Tuning a nanobody against urease subunit gamma

A helical proline, next to a tyrosine, lies at the heart of this site on urease subunit gamma from the Terrabacteria group. All three CDR loops of the starting nanobody touched it. Nothing here was measured: structures and binding effects alike are computational predictions.

Target sequence: MYLTEREKDGLLIVVAANLAKKRRQEGLKLNYPEAVALITYEIMEMARRGGKTIPEIEAAGRKILREEDVMDGVAFMVKQINVEATFPDGTQLVVIYNPIQP

Starting nanobody: QVQLQESGGGLVQPGGSLRLSCAASGFTSSFSFMSWVRQAPGEGREWVSGILQLLNNIDYADSVKGRFTIARDNVKNTLYLLMDSLKSDDTAVYYCAKLGFGSAPPAEFGFGSWGQGTQVTVSS

Co-folded model of the target and the binder:
Amino acid sequence: MYLTEREKDGLLIVVAANLAKKRRQEGLKLNYPEAVALITYEIMEMARRGGKTIPEIEAAGRKILREEDVMDGVAFMVKQINVEATFPDGTQLVVIYNPIQP
Amino acid sequence: QVQLQESGGGLVQPGGSLRLSCAASGFTSSFSFMSWVRQAPGEGREWVSGILQLLNNIDYADSVKGRFTIARDNVKNTLYLLMDSLKSDDTAVYYCAKLGFGSAPPAEFGFGSWGQGTQVTVSS
Repeated sequence: MYLTEREKDGLLIVVAANLAKKRRQEGLKLNYPEAVALITYEIMEMARRGGKTIPEIEAAGRKILREEDVMDGVAFMVKQINVEATFPDGTQLVVIYNPIQP
Repeated sequence: QVQLQESGGGLVQPGGSLRLSCAASGFTSSFSFMSWVRQAPGEGREWVSGILQLLNNIDYADSVKGRFTIARDNVKNTLYLLMDSLKSDDTAVYYCAKLGFGSAPPAEFGFGSWGQGTQVTVSS
């Protein structure tokens, strides 16, 4: 069975996020792609479950990683994350500004 | 090993434009975070802009937002920085830098691969 490029990218995000979670559980600070993948994945999963509004997901998205969870400079470099997220009633854009807080 | 080669630097007047290129001669992937980092004489390195292709995630330092545009051509394996409305404060050596998903180098920004840099000089 063949996957579209979008489906391949979606699976890569899941793998990247799971690896980032494991590194965080081991006490390792995350680099830029690890942090972005983890936050993106969690937003996608919140949308998929349903039961949260976009503002609620945005608020929760800013609580996934703190500056202490990432390598020096990463919180500064991640200015925003745009997620095309699938909700039970359709796909919507979720935008998180300054997602990694002190 | 990935090798990065910057080009396109030069001397320009204030308000001018330049396009920097960074050719990568090794493997890069959609998981690679690629950035431009600059260093003025006698100063530390300043991160300018970065792109993570997989998520089409693009970020800019506040000092360049609205004036600079980062782009990546995955077919040519090339990173670009379009610099408009250049100011004297933009004078620096501009480095291309790459960080793969699995990398954990000790560097402050975490980049594991760096180019040799290209000089941009903005003077009247």

Residues are numbered sequentially along each chain, not by an antibody scheme. The target's proline and tyrosine are P33 and Y32. Around them, the site takes in a helical face bearing L12, I13, A16 and L19, and a stretch from M71 to N82 that includes M77. Each trial applied a few replacements to the best design so far and was judged against it.

Trial 1. N57→L in CDR2 was paired with F101→Y in CDR3. The asparagine had hydrogen-bonded to target Y32, while the phenylalanine lay against target A16, L19, P33 and E34. Computed binding went down sharply, and the starting design was kept. The variant could not be placed reliably. A hydroxyl may be awkward in the largely nonpolar spot around binder position 101, though the leucine could also have been responsible.

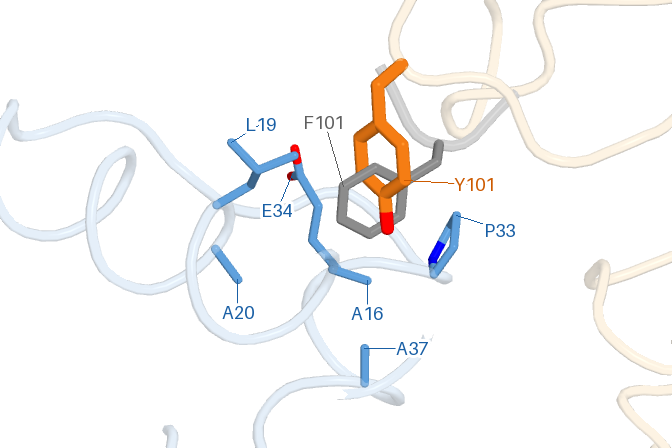
Binder F101→Y, with the old side chain in gray, the new one in orange, and target residues including A16, L19, P33 and E34 in blue. Here and below, any dashes link polar atoms that lie close in one sampled model; the text counts only contacts that most of the models share.

Trial 2. P105→V and G110→V altered two CDR3 residues that had no steady contact with the target. The pair was predicted to destabilize the complex greatly and was dropped. No dependable pose emerged, so contacts offer no explanation. Proline restricts a backbone and glycine permits unusual turns, so either valine may have reshaped the loop.

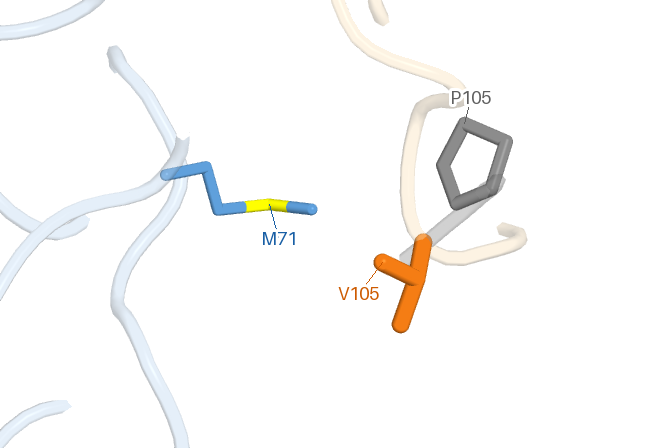
Binder P105→V, shown with target M71.

Trial 3. CDR3 received L99→D and A104→R. The leucine had rested on target N31 and P33, and the alanine had no lasting partner. The modelled interface improved, and both replacements were carried forward. Binder D99 hydrogen-bonded to target N31, while binder R104 lay against target R23 despite their like charges. The backbone of binder G102 gained a hydrogen bond to target E34, and binder L54 shifted from target I13 to L12. Giving the N31 amide a polar partner may have helped, but neither replacement was tested alone.

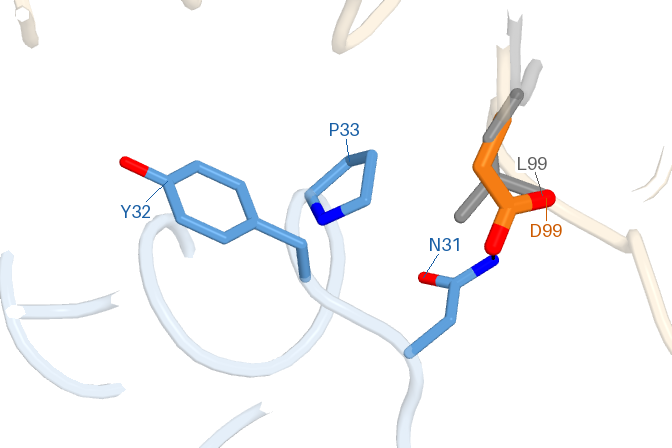
Binder L99→D beside target N31, Y32 and P33.

Trial 4. D99→S, G100→L and G102→N changed three hydrogen-bonding residues of CDR3. The aspartate and the G100 backbone had bonded to target N31, and the G102 backbone to target E34. The set was expected to hurt badly and was discarded. Its binding geometry was uncertain. Side chains in place of the glycines may have crowded a stretch where the loop's backbone approached the target.

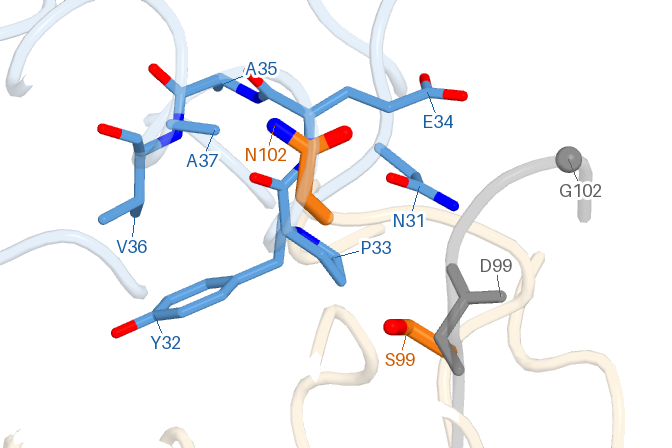
Binder G102→N and D99→S, laid onto the earlier design's pose, with target residues N31 through A37.

Trial 5. R104→A and P105→G trimmed neighbouring CDR3 side chains. The arginine had leaned on target R23, and the proline had grazed target M71. Computed binding went down, so neither was adopted. Both new residues only brushed M71, and the bond from binder G102 to target E34 disappeared. A looser loop after the loss of proline is one possible cause.

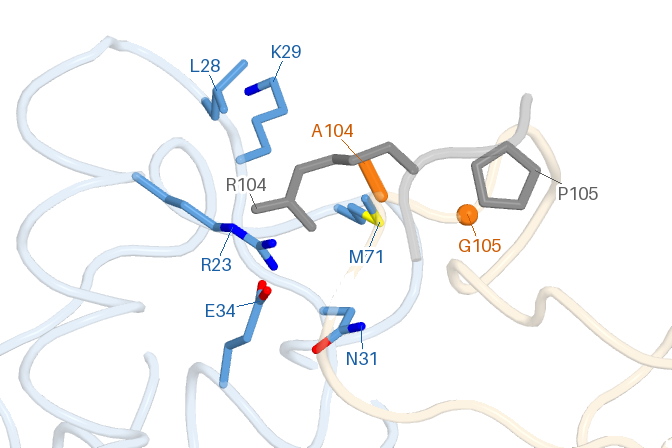
Binder R104→A and P105→G, with target residues including R23, E34 and M71.

Trial 6. F31→L in CDR1 came with N57→Q and R104→G. The phenylalanine had touched target A16 and A37, the asparagine had bonded to target Y32 and the Q80 backbone, and the arginine had met target R23. Computed binding stayed about level, and the best design so far was retained. Binder Q57 preserved both hydrogen bonds, L31 merely grazed target P33, and G104 had no steady partner. Binder G102 lost its bond to target E34, while binder F109 gained a backbone bond with target D72. Gains may have offset losses, and the arginine appeared dispensable in this combination.

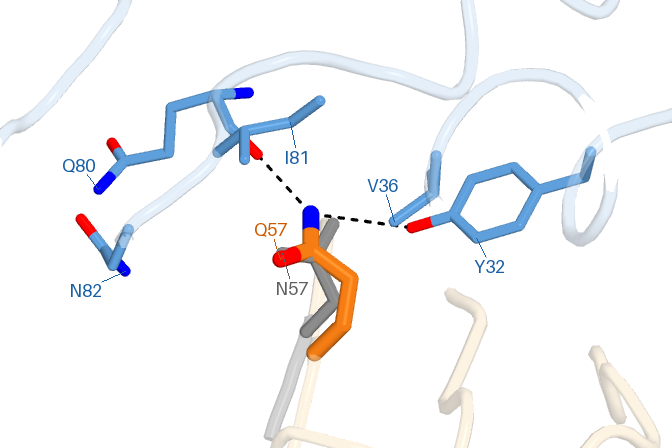
Binder N57→Q among target Y32, V36, Q80, I81 and N82.

Trial 7. F101→L, R104→N and F109→W were made in CDR3. On the target, the first position had contacted A16, P33 and E34, the second R23, and the third, only lightly, D72 and M77. The modelled interface was about as good as before, and the replacements were not kept. Binder L101 still covered target A16 and P33, binder N104 hydrogen-bonded to target R23, and the tryptophan spread over target G73, F76 and M77. The larger ring or the new bond may have compensated for the smaller leucine.

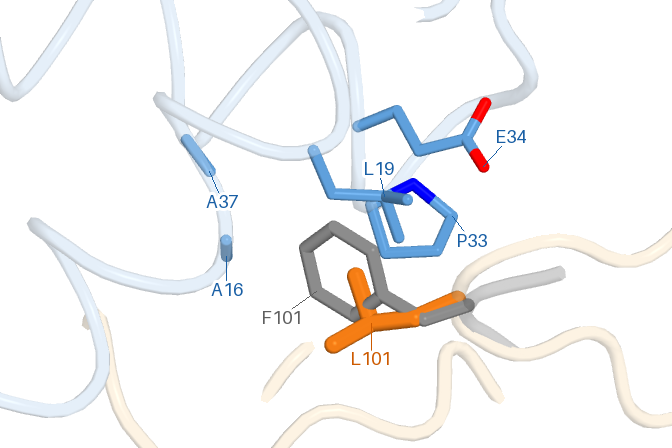
Binder F101→L facing target A16, L19, P33, E34 and A37.

Trial 8. S103→Y and F111→I replaced a CDR3 serine that skimmed target N31 and M71 and a phenylalanine that sat on target M77. A large destabilization was predicted, and the pair was set aside. No trustworthy pose was found. The tyrosine may have been too bulky, or the branched isoleucine a poor substitute for a ring against methionine.

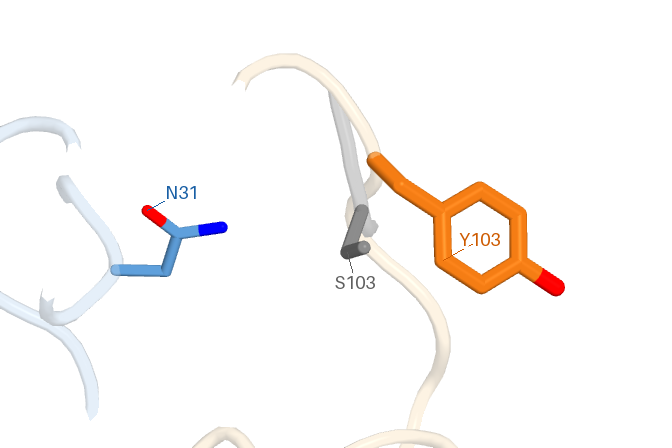
Binder S103→Y near target N31.

Trial 9. G100→T was combined with S103→N. The glycine's backbone had bonded to target N31, which the serine only brushed. The pair was expected neither to help nor to hurt appreciably, and was not carried forward. Both new residues bonded to N31 through their backbones. Such bonds need no particular side chain, which may explain why modest polar residues were tolerated.

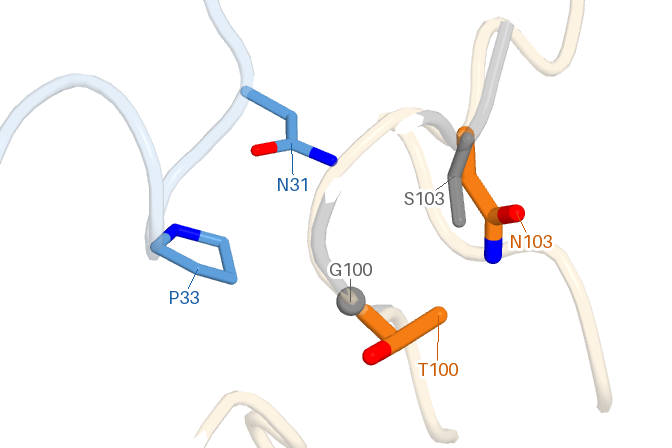
Binder S103→N and G100→T with target N31 and P33.

Trial 10. L52→F and L54→V in CDR2 were joined by E108→R in CDR3. Binder L52 had lain on target Y32, P33 and V36, binder L54 had touched target D9 and L12, and the glutamate had no steady partner. Computed binding went up, making this the best design so far. The new ring met the same three residues, the valine kept only D9, and the arginine made no lasting contact. Binder D99 now touched target P33 but lost its hydrogen bond to N31, and binder N57 lost its bond to target Y32. The close approach of like charges between binder R104 and target R23 also ended. Fuller packing by the ring is a plausible reason, though its share was not isolated.

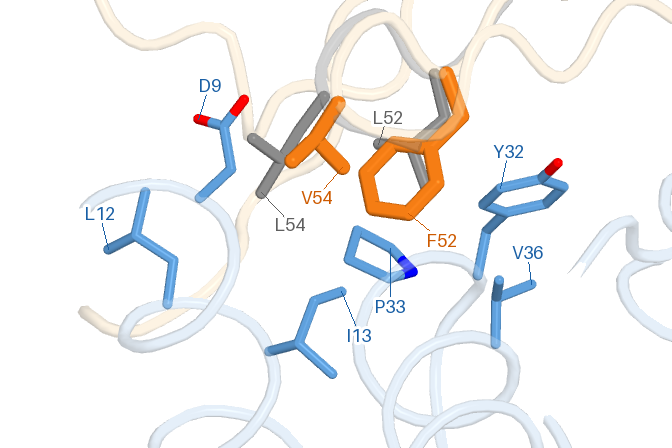
Binder L52→F and L54→V with target D9, L12, I13, Y32, P33 and V36.

Trial 11. F31→I, F33→V and F52→I exchanged three rings in CDR1 and CDR2 for branched side chains. All had touched target P33, with the first also reaching L12, I13 and A16, the second Y32 and M77, and the third Y32 and V36. Together they were predicted to destabilize the complex severely and were rejected. The variant had no well-defined pose. Since all three positions stayed hydrophobic, size and shape probably mattered.

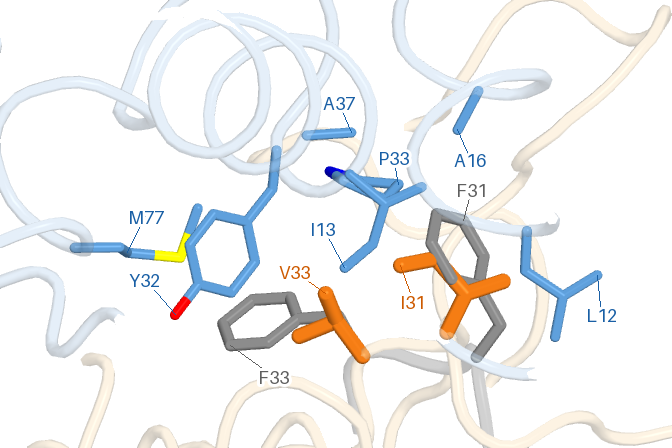
Binder F31→I and F33→V with target residues including A16, Y32, P33 and M77.

Trial 12. L55→Y in CDR2 accompanied F101→Y and F109→L. The old residues had covered, respectively, target I13 and T40; A16, L19, P33 and E34; and G73 and M77. Computed binding fell steeply, and nothing was kept. New contacts could not be assigned. As in trial 1, tyrosine at binder position 101 was a suspect, but again it did not come alone.

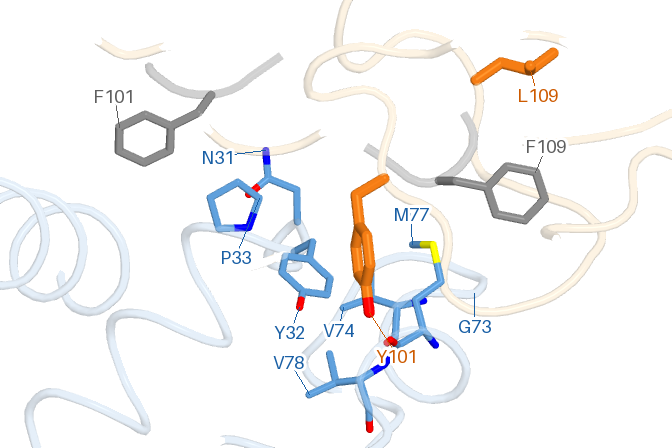
Binder F101→Y and F109→L, laid onto the earlier design's pose, with target residues including P33, G73 and M77.

Trial 13. G102→I and F109→H changed a glycine that grazed target R23 and a ring resting on target G73 and M77. These replacements were expected to hurt greatly and were left behind. The nanobody's placement was unresolved. Isoleucine may have strained CDR3, and the more polar histidine may have suited the methionine less well.

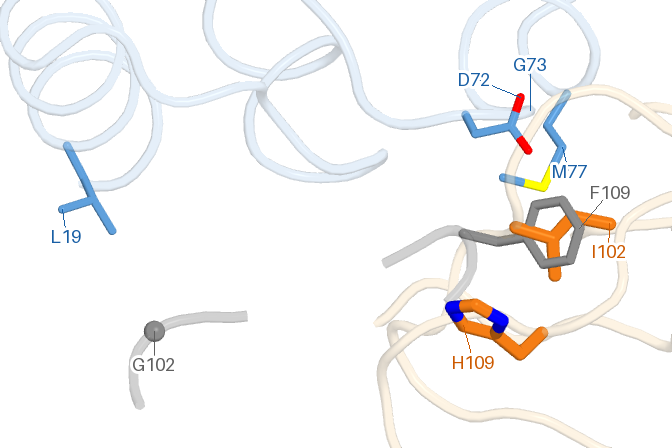
Binder F109→H and G102→I, laid onto the earlier design's pose, with target L19, D72, G73 and M77.

Trial 14. F31→L and F52→G replaced two rings that shared target P33, one extending to L12, I13 and A16 and the other to Y32 and V36. Computed binding dropped a long way, so both rings stayed. No convincing pose was obtained. Because F31→L had been tolerated in trial 6, albeit in a different setting, the gap left by glycine is the likelier cause.

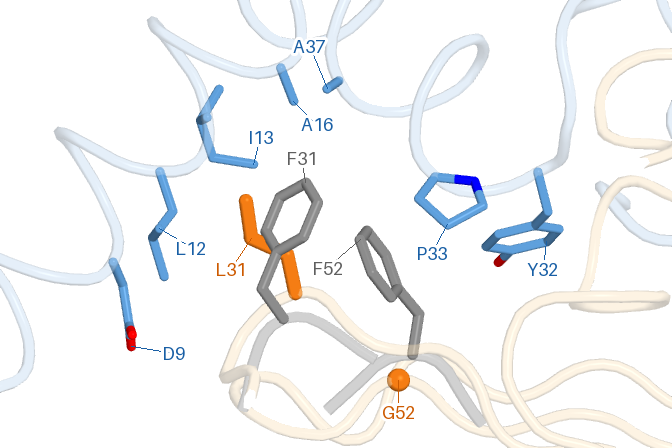
Binder F31→L and F52→G, laid onto the earlier design's pose, with target residues including L12, I13, A16, Y32 and P33.

Trial 15. F52→Y, N57→H and F101→M were tried together. Binder F52 had contacted target Y32, P33 and V36, the asparagine had lightly touched Y32, V36 and the Q80 strand, and binder F101 had covered target A16, L19, P33 and E34. The modelled interface deteriorated markedly, and the set was dropped. Yet the tyrosine and methionine kept their predecessors' partners, and the tyrosine and histidine bonded to the backbones of target P33 and Q80, respectively. Binder F31 lost touch with P33, but the contacts do not readily explain so large a decline.

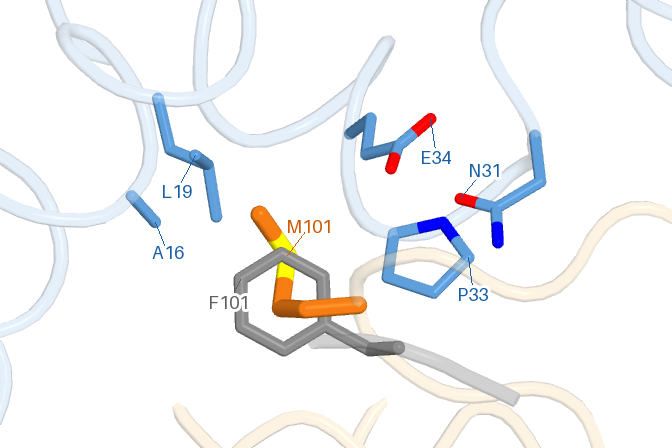
Binder F101→M among target A16, L19, N31, P33 and E34.

Trial 16. F31→L and F33→T in CDR1 were combined with G112→D in CDR3. Between them, the rings had spanned target L12, I13, A16, Y32, P33 and M77, while the glycine had no steady contact. The combination was predicted to destabilize the complex strongly and was not adopted. The leucine retained only A16, the threonine only Y32, and the aspartate found no partner. Losing CDR1's cover of P33 and nearby nonpolar residues probably contributed.

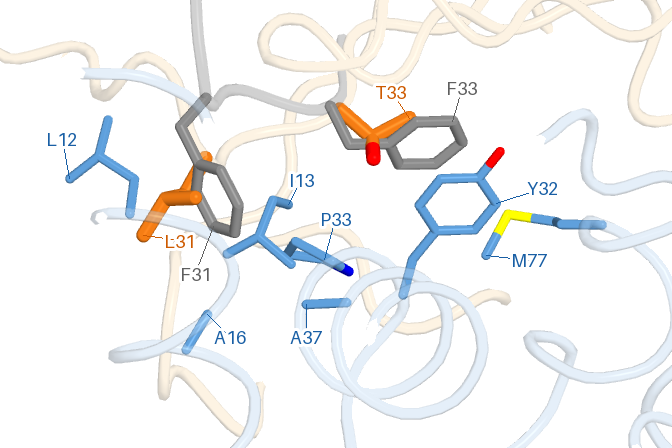
Binder F31→L and F33→T with target residues including L12, I13, A16, Y32, P33 and M77.

Trial 17. L55→S and F111→R put polar side chains where the leucine had met target I13 and T40 and the phenylalanine had met target M77. Computed binding went far down, leaving the best design so far unchanged. No reliable arrangement was found. A small hydroxyl group and a positive charge were probably poor matches for these mostly nonpolar surfaces.

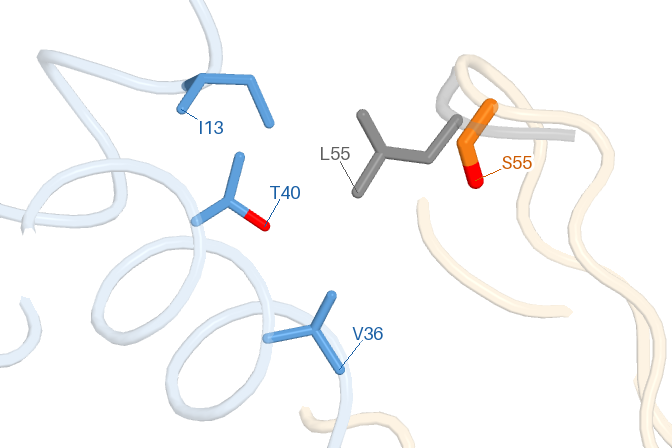
Binder L55→S, laid onto the earlier design's pose, with target I13, V36 and T40.

Trial 18. F31→V was paired with D59→K in CDR2. The ring had lain across target L12, I13, A16 and P33, and the aspartate had touched target K79 and bonded to its backbone. The pair was expected to hurt severely and was discarded. Its pose remained uncertain. Lysine's side chain cannot accept a hydrogen bond when charged and may have repelled K79, while valine may have been too short to replace the ring.

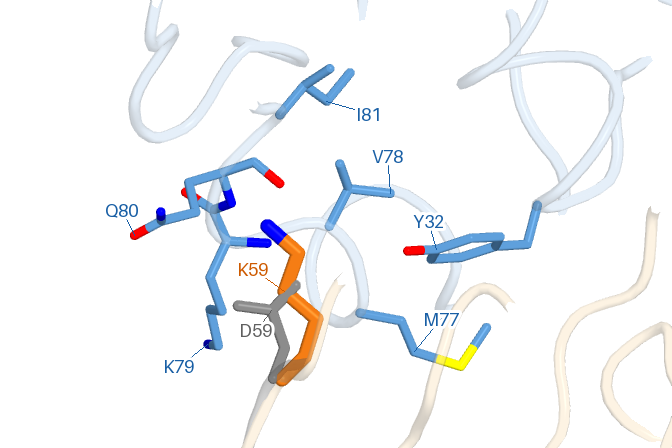
Binder D59→K, laid onto the earlier design's pose, with target Y32 and M77 through I81.

The best design overall came from trial 10 and carried L52→F, L54→V, L99→D, A104→R and E108→R. Its computed binding was far better than that of the starting nanobody, although its interface was predicted with only moderate confidence.

Final nanobody: QVQLQESGGGLVQPGGSLRLSCAASGFTSSFSFMSWVRQAPGEGREWVSGIFQVLNNIDYADSVKGRFTIARDNVKNTLYLLMDSLKSDDTAVYYCAKDGFGSRPPARFGFGSWGQGTQVTVSS

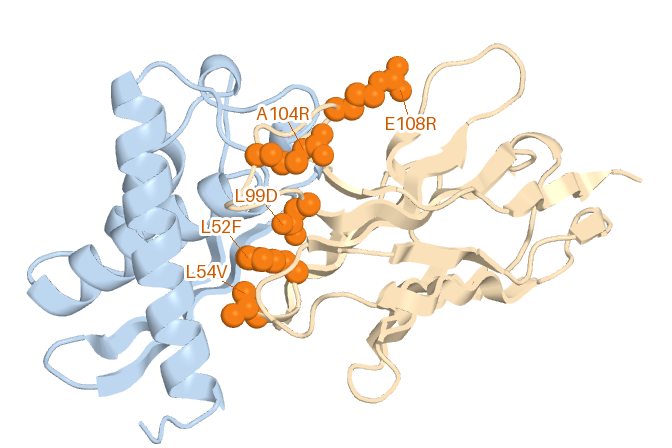
The whole final complex, with the target in pale blue, the binder in pale orange, and side chains that differ from the start as orange spheres.

Against this target, the predictions favor aromatic side chains gathered around P33, supplied here by binder F31, F33, F52 and F101. They also favor nonpolar cover for target M77, from binder F33, F109, F111 and framework W47, and for target I13 and T40, from binder L55. An acidic residue at binder position 59 appears to suit target K79 and its backbone. There seems to be more latitude at binder position 104, and in particular combinations computed binding held steady with leucine at 31 or 101, tryptophan at 109, or modest polar residues at 100 and 103.

Because replacements came in groups, warnings about single positions remain inferences. The predictions disfavor removing several rings around target P33, placing tyrosine at binder position 52 or 101, making positions 55, 109 or 111 polar, and reversing the charge at 59. They also favor keeping binder G102, P105 and G110, which made few contacts but may hold CDR3 in shape.